# Mutating a minibinder against a Verrucomicrobiaceae response regulator

The target is a response regulator transcription factor from Verrucomicrobiaceae, or possibly one domain of it. Its binding site combines helices bearing methionine and leucine side chains with loops whose backbone is open to hydrogen bonding.

Target sequence: MPERIFIVDDHPMMHEGLARLLVQEGWEICGGAANADEALNRVMEARPDILILDISLPGKNGLELLKDLLALSPKLSVLVFSMHDEMLYAERVMRAGAKGYIMKDESADELLKAIRAILSGGVYLSPTVSSHLLRNLAGTRARGQIGLDRLTDRELEVFEMVGRGKSNQQISEQLRISPRTVDAHRTHIKTKLGLPDAAALMREAVLWIEHGKTGSSHAFRRTLASPDGREEGNGEQDASSGFKE

The starting minibinder, 67 residues long: LSFGMTAAEFIEELERRYPKVKTKEELLQLYLMAIVYLIRNGDDGVTDDEYEEIIEFAKKAERELNQ

This is the structural model for those sequences.
């Protein structure tokens, strides 16, 4: 029996292109949806083995749609297939219960590899994300001071859009929230990241997007160490030494 | 991978899926499944000891592959 694939993407050309690629591999396209409501209404009847989810959909927060799908069908395997920056989203998506994350600018061969890994009961992350997570696991603890971890899912989406040069009006329209709500999110982002003004928010968001996409670490090289009076010691305060406080 | 799976249940599942890790690709998958489990369950009370147990399981598989 061929494995059954469900596709959620708001672009008809994506549905058609994916269907041709995946059917050639011997998989069945058991259904599709162009928006969140269709996906939630159709997934249970379709009974897919894997759902390919674009979280870049306009309107509903894509991470919330992922969570809603998994609440509806907890055993569903979800591969997220997205234009969103993997260094911003992949860990959050996996924490929410997805089985993989792949960017849409990856090759068709990489998409097929991701699907095969998940259908075999595993997970898929790109080499870039995999290397990042493996370095953290190898005992070098640099966690605990990443300001972006403090952003809510919606705040992260706003932060990425600011970094891509979207106006408040464009963000409001795409997320289907009021411009006042966008402003509230921007204020919370500035507070959580310690940024003094809108220009600083724009600079940080742009730098993150530019360096995250290329794997260059200019934004990662910014000083995250606390420069308070403890700069003398990486002694016991070394979070990497398991003793963070 | 299950949201409600305990660390012990997760290790049993890995042993079922990979009774003997035979390739570097299987080893990578084992490490990634462990990482994903830990990021999903870190907020739900995986203890430091359980964290280390899962990591040591993966490191043991790596040592056995390299023999």
């Amino acid at each position: 029996m061929p494995e059954r694939i469900f596709i959620v993407d708001d672009h008809p050309m994506m549905h058609e292109g994916l269907a041709r690629l995946l059917v050639q591999e011997g998989w069945e396209i058991c259904g599709g949806a162009a928006n969140a409501d269709e996906a939630l209404n159709r997934v249970m009847e379709a009974r897919p083995d894997i759902l390919i989810l674009d979280i870049s959909l306009p309107g509903k927060n894509g991470l919330e749609l992922l969570k809603d799908l998994l609440a509806l069908s907890p055993k569903l395997s979800v591969l997220v297939f997205s234009m969103h920056d993997e260094m911003l989203y992949a860990e959050r998506v996996m924490r929410a219960g997805a089985k993989g994350y792949i960017m849409k600018d990856e090759s068709a061969d990489e998409l097929l590899k991701a699907i095969r890994a998940i259908l075999s009961g595993g997970v898929y992350l790109s080499p870039t994300v995999s290397s990042h997570l493996l370095r953290n696991l190898a005992g070098t603890r640099a966690r605990g001071q990443i300001g972006l971890d403090r952003l809510t899912d919606r705040e992260l989406e706003v932060f990425e859009m600011v970094g891509r040069g979207k106006s408040n009006q464009q963000i409001s329209e795409q997320l289907r929230i009021s411009p006042r709500t966008v402003d509230a999110h921007r204020t919370h982002i500035k507070t959580k990241l310690g940024l003094p003004d809108a220009a600083a928010l724009m600079r940080e968001a742009v730098l993150w997007i530019e360096h995250g996409k290329t794997g260059s670490s200019h934004a990662f090289r910014r000083t995250l160490a606390s420069p308070d009076g403890r700069e003398e010691g990486n002694g016991e305060q070394d979070a990497s030494s398991g003793f963070k406080e | 991978l299950s949201f409600g799976m305990t660390a012990a249940e997760f290790i049993e599942e890995l042993e079922r899926r990979y009774p003997k890790v035979k390739t570097k690709e299987e080893l990578l998958q084992l490490y990634l499944m462990a990482i994903v489990y830990l990021i999903r369950n870190g907020d739900d009370g995986v203890t430091d000891d359980e964290y280390e147990e899962i990591i040591e399981f993966a490191k043991k598989a790596e040592r056995e592959l390299n023999q």

The binder's second helix supplies most of the starting interface, reaching the target's Glu91 to Ala98, Gly122 and Val123, and Ser130 to Leu137. Every residue numbered above 67 belongs to the target. All structures and binding outcomes here are computed, not measured. Each candidate is made from the running best, initially the starting design, and compared with it.

## Arg40Gly

The binder's Arg40, on the second helix, hydrogen-bonds to the backbone of target Met94, Gly97 and Ala98. What happens when glycine replaces it?

Predicted binding hardly changes, and the mutation is not kept. Gly40 only grazes Arg95, but the binder shifts, forming hydrogen bonds from its Leu1 backbone to Lys99 and from its Arg17 to the Ser120 backbone. These may offset the loss.

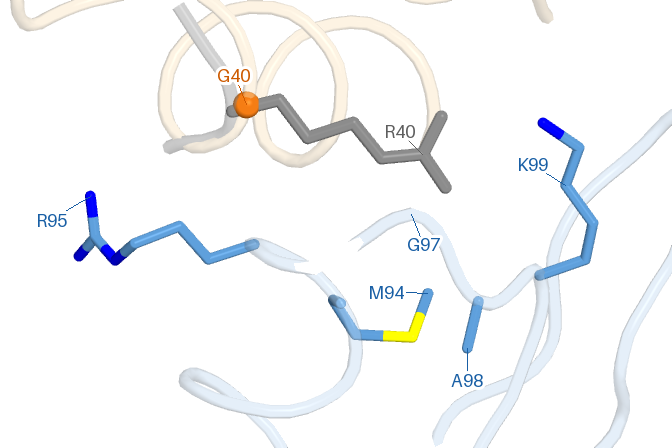
Arg40Gly, with the old side chain in gray, the new residue in orange, and target Met94, Arg95, Gly97, Ala98 and Lys99 in blue. In every panel, a dashed line is a polar contact in that particular model; the text goes by what most predictions agree on, which may be fewer bonds.

## Leu1Phe/Gln29Leu/Tyr51Leu

Gln29, on the binder's second helix, lies against Gly122 and Val123 and hydrogen-bonds to the Val123 backbone. Leu1 just brushes Lys99, as Tyr51 does Leu137. How does the binder fare with all three changed?

It is predicted to bind much more weakly, with no reliable placement on the target. Leucine cannot make glutamine's side-chain hydrogen bond, a plausible cause, though the three effects cannot be separated.

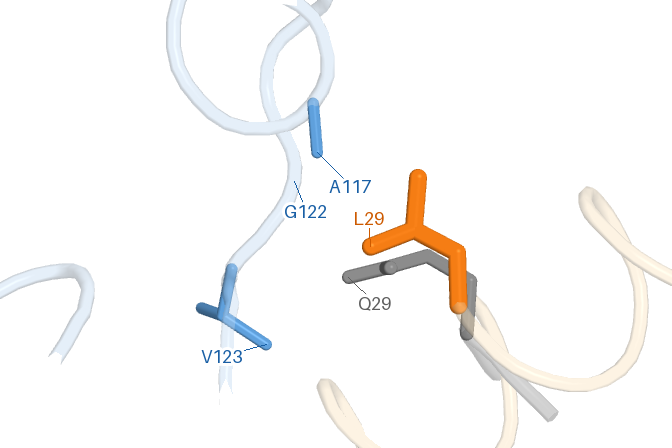
Gln29Leu beside target Ala117, Gly122 and Val123.

## Ile39Tyr

Ile39, late in the binder's second helix, rests against Glu91. Does a larger, aromatic side chain suit this spot?

Tyrosine is expected to hurt. The modelled complex is too uncertain to show its contacts, so crowding by the ring is only a guess.

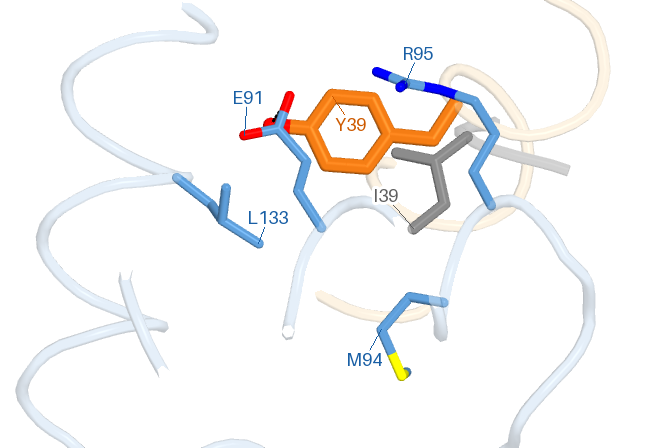
Ile39Tyr with target Glu91, Met94, Arg95 and Leu133.

## Leu38Ile

Next door, the binder's Leu38 makes no lasting contact with the target. Does switching to its isomer matter?

The prediction is about the same. Ile38 also lacks a steady partner, which probably explains the indifference, and leucine stays.

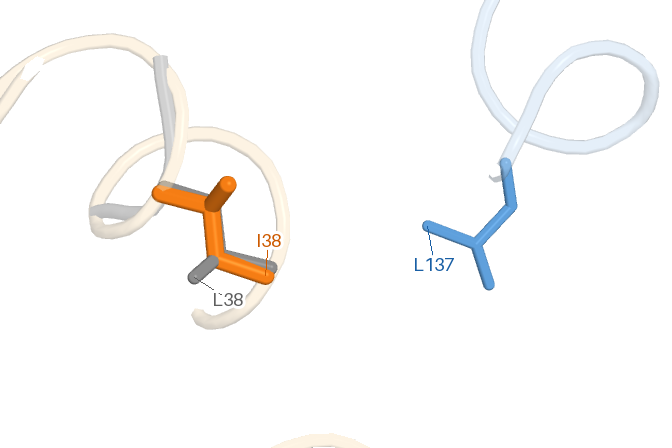
Leu38Ile shown with target Leu137.

## Leu28Met

Leu28, early in the binder's second helix, only skims Leu134. What does the longer, more flexible methionine do?

It is expected neither to help nor to hurt, and is set aside. Met28 does settle against Leu134, so an added contact need not improve a design.

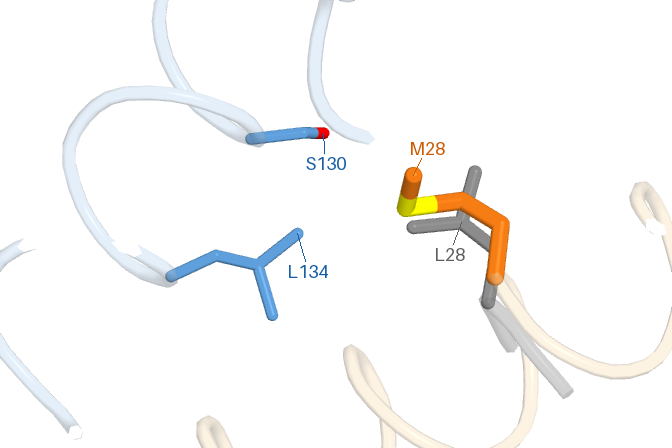
Leu28Met near target Ser130 and Leu134.

## Gln29Asp/Ile39Pro/Arg40Lys

The binder's Gln29 and Arg40 both hydrogen-bond to target backbone, while Ile39 meets Glu91. Can aspartate, proline and lysine take over at positions 29, 39 and 40?

Together they are expected to hurt badly, and no dependable complex emerges. Proline can disrupt a helix, aspartate lacks glutamine's donor group, and lysine cannot reproduce arginine's spread of hydrogen bonds. Any of these could contribute.

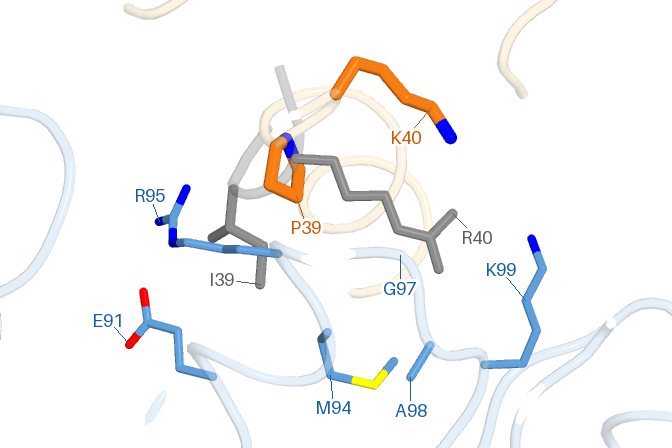
Arg40Lys and Ile39Pro with target Glu91, Met94, Arg95 and Gly97 to Lys99.

## Arg40Gln

Besides bonding to the backbone of Met94, Gly97 and Ala98, the binder's Arg40 lies against Arg95. How does a shorter, neutral glutamine compare?

This candidate is predicted to bind more tightly and becomes the running best. Gln40 keeps the bonds to Met94 and Ala98 and nestles against Met94, Arg95 and Gly97. Elsewhere, binder Ile39 reaches Leu133, the Leu1 backbone bonds to Lys99, and Arg17 moves its hydrogen bond from Gly121 to Ser120. The amide may satisfy the target backbone while allowing a snugger fit.

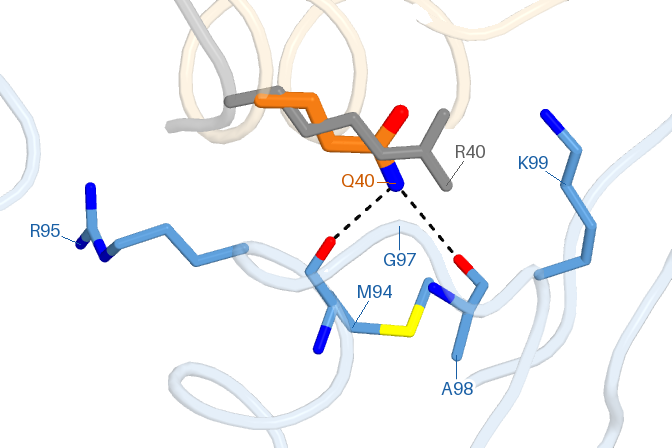
Arg40Gln among target Met94, Arg95, Gly97, Ala98 and Lys99.

## Met33Phe

In the new running best, Met33 on the second helix touches target Gly122. What comes of putting phenylalanine there?

Weaker binding is predicted. Phe33 makes only glancing contact with Gly121, Gly122 and Val123, although binder Arg17 regains its bond to Gly121. A rigid ring may follow this loop less well than methionine does.

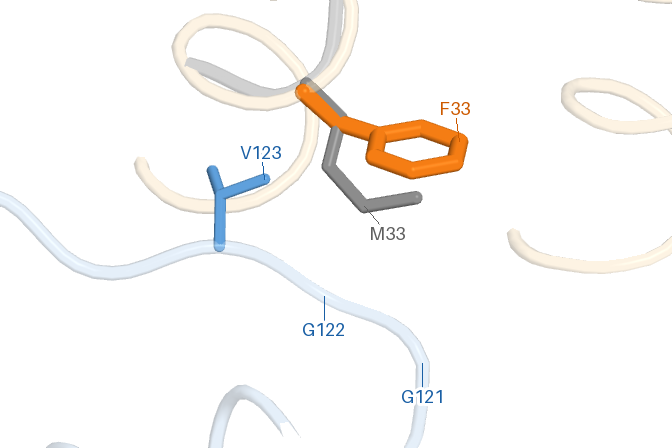
Met33Phe beside target Gly121, Gly122 and Val123.

## Met33Phe/Asp44Asn/Glu56Gln

Here the same replacement beside Gly122 comes with the neutralizing of two binder acids, Asp44 in a loop and Glu56 on the third helix, neither in steady contact with the target. How does the combination do?

It is predicted to bind far more weakly, and its position on the target is unresolved. Phe33 is unfavorable alone and probably contributes, but the share of the other mutations is unknown.

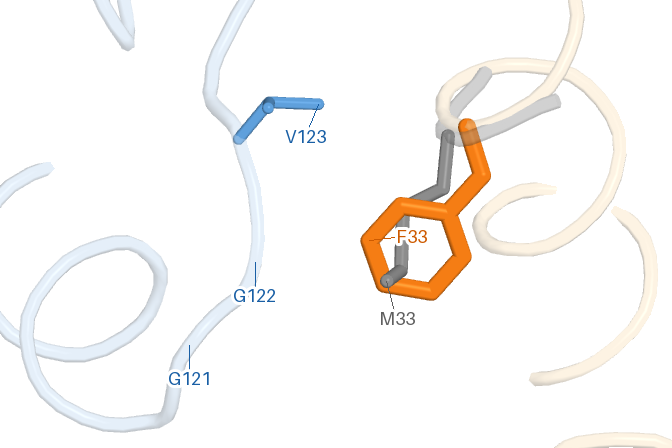
Met33Phe in the triple mutant, with target Gly121, Gly122 and Val123.

## Gln40Thr

The binder's Gln40 bonds to the backbone of Met94 and Ala98. Can threonine, also polar but shorter and branched, do the same job?

The swap is expected to hurt. Thr40 retains only the Met94 bond, while binder Val36 loses touch with Val123 and Ile39 with Arg95. Since glycine is tolerated in the starting design, length alone is an unlikely explanation; how the whole helix settles probably matters too.

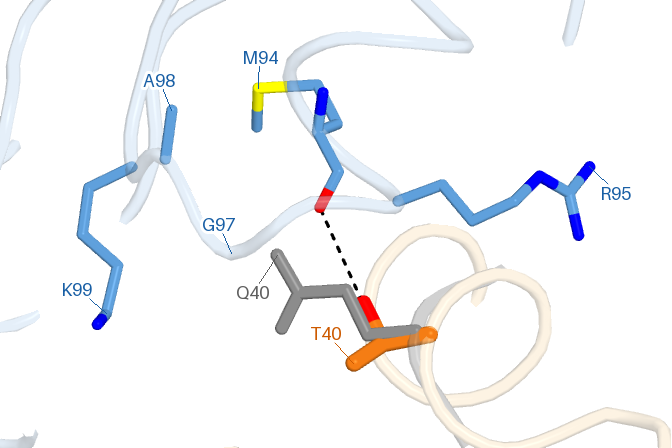
Gln40Thr with target Met94, Arg95, Gly97, Ala98 and Lys99.

## Glu12Ala/Gln40Arg/Glu56Gln

Glu12 on the binder's first helix and Glu56 on its third have no steady target partners, whereas Gln40 holds the Met94 and Ala98 backbone. What if both acids go and arginine returns?

Much tighter binding is predicted, and all three mutations enter the running best. The binder shifts: Arg40 bonds to the backbone of Met94, Gly97 and Ala98, Tyr31 hydrogen-bonds to Ser130, and Ile35 also meets that serine. Binder Leu1 and Arg17 lose their bonds to Lys99 and Ser120.

Ala12 and Gln56 still make no lasting target contact, so direct interactions do not explain their role. Removing negative charge may alter long-range electrostatics or how the helices sit.

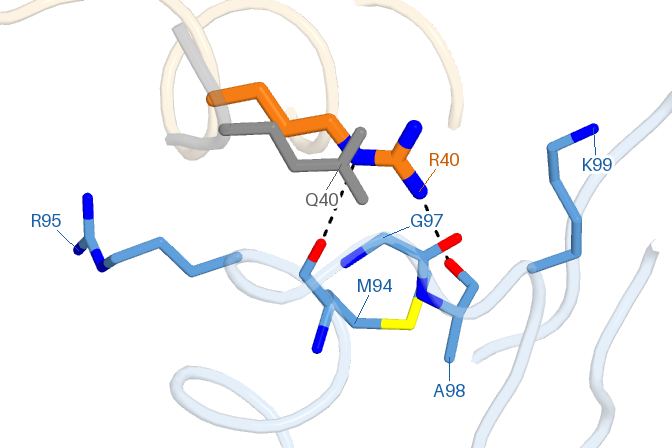
Gln40Arg facing target Met94, Arg95, Gly97, Ala98 and Lys99.

## Ile39Thr

The binder's Ile39 now touches Glu91 and Arg95, and its backbone hydrogen-bonds to Arg95. Does a smaller, polar side chain change things?

Predicted binding holds level, so isoleucine remains. Thr39 gives up Glu91, and binder Glu62 loses a bond to Ser131, but the interactions with Arg95 survive and may be the ones that count here.

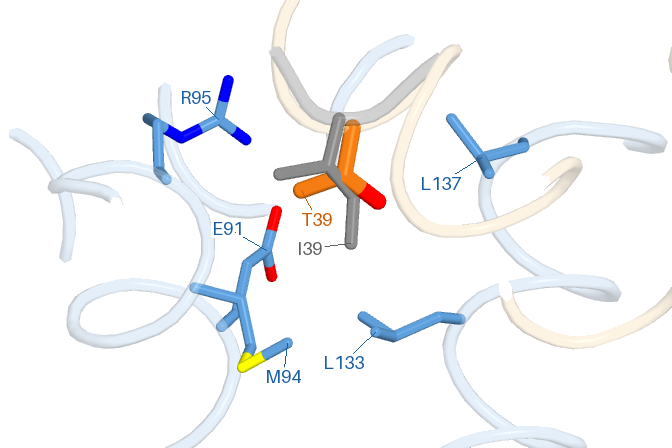
Ile39Thr with target Glu91, Met94, Arg95, Leu133 and Leu137.

## Phe3Val/Ile35Thr/Ala58Leu

Phe3, in the binder's opening loop, rests on Val123. Ile35 on the second helix sits against Ser130, Leu133 and Leu134, and Ala58 on the third meets Leu134. What follows from shrinking the first two and enlarging the last?

The set is expected to hurt greatly. Val3 loses Val123, Thr35 keeps only Leu133, and Leu58 finds no partner beyond Leu134. Binder Arg40 also ends up near the like-charged Lys99. Lost hydrophobic contact is a likely cause, though no single mutation can be blamed.

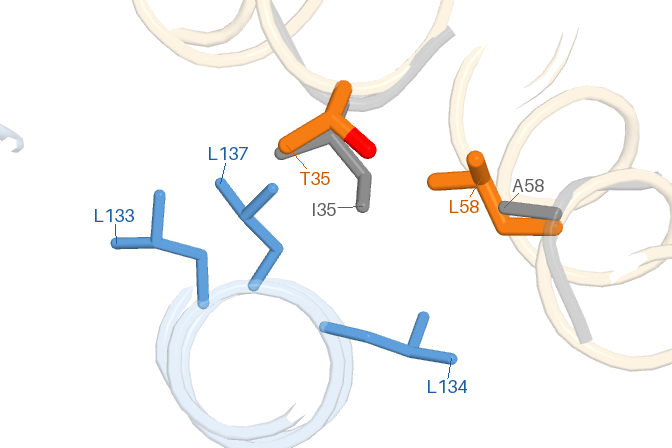
Ile35Thr and Ala58Leu near target Leu133, Leu134 and Leu137, with the old binder overlaid on the new pose.

## Glu62Arg

Glu62, on the binder's third helix, forms a salt bridge with Arg135, hydrogen-bonds to Ser131 and touches Leu134. What does reversing its charge do?

It makes little predicted difference, and glutamate is retained. Arg62 keeps only the Leu134 contact, suggesting that the polar interactions contribute little, perhaps because water competes for them.

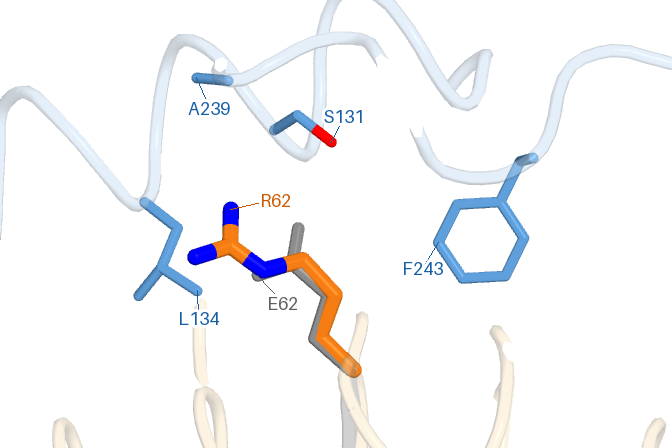
Glu62Arg with target Ser131, Leu134, Ala239 and Phe243, the old binder superposed on the new pose.

## Tyr31Gln/Val36Asp/Ile55Tyr

On the binder's second helix, Tyr31 hydrogen-bonds to Ser130 and Val36 lies against Met94. On the third, Ile55 covers Leu137 and Ala138. How does the interface take glutamine, aspartate and tyrosine in their places?

The candidate is predicted to bind much more weakly. Gln31 merely brushes Leu134, Asp36 contacts Val123 instead of Met94, and binder Arg40 loses its Met94 bond, although Tyr55 adds contact with Leu134. Putting a charge on a hydrophobic patch may be costly, but Val36Asp is not tested alone.

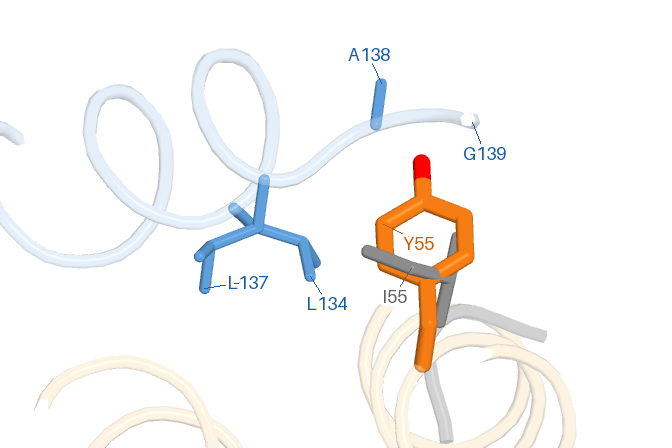
Ile55Tyr beside target Leu134, Leu137, Ala138 and Gly139.

## Leu32Ile

Leu32, midway along the binder's second helix, leans on Val123. Does moving its branch point matter?

No real change is expected, and leucine stays. Ile32 touches both Val123 and Leu125, but binder Tyr31 loses its bond to Ser130, so gain and loss may cancel.

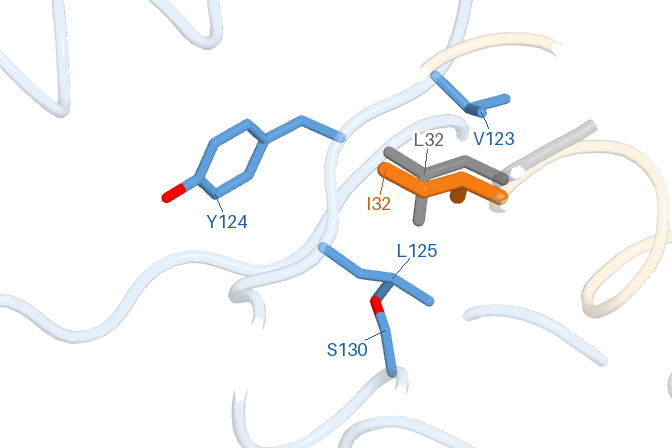
Leu32Ile with target Val123, Tyr124, Leu125 and Ser130.

## What this target wants from a binder

The best design overall is the Glu12Ala/Gln40Arg/Glu56Gln candidate: LSFGMTAAEFIAELERRYPKVKTKEELLQLYLMAIVYLIRNGDDGVTDDEYEEIIQFAKKAERELNQ

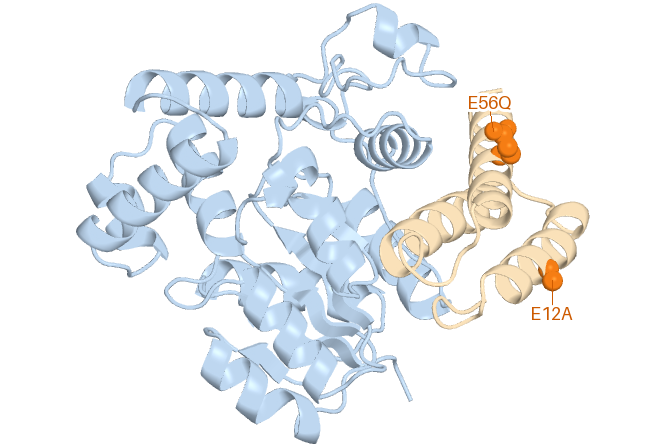
The final complex, with the target in pale blue, the binder in pale orange and the side chains changed by Glu12Ala/Glu56Gln as orange spheres.

Because arginine returns at position 40, this design differs from the start only by Glu12Ala/Glu56Gln, yet it is predicted to bind far more tightly. The predictions therefore favor removing these two acids together, even though neither steadily touches the target and their separate effects are unknown.

At the interface, the predictions favor hydrophobic binder side chains: Phe3 and Leu32 against Val123, Val36 against Met94, and Ile35, Leu38, Tyr51, Ile55 and Ala58 along the target helix from Leu133 to Ala138. Around them, binder Gln29 bonds to the Val123 backbone and Tyr31 to Ser130, while arginine or glutamine at position 40 reaches the Met94 and Ala98 backbone. Position 39 accepts isoleucine or threonine, position 62 accepts either charge, and positions 28, 32 and 38 tolerate conservative swaps.

The predictions disfavor phenylalanine at binder position 33, tyrosine at 39 and threonine in place of glutamine at 40. Less certainly, since the evidence comes from combined mutations, they also argue against replacing Gln29, putting proline in the second helix, or making positions 35 and 36 polar.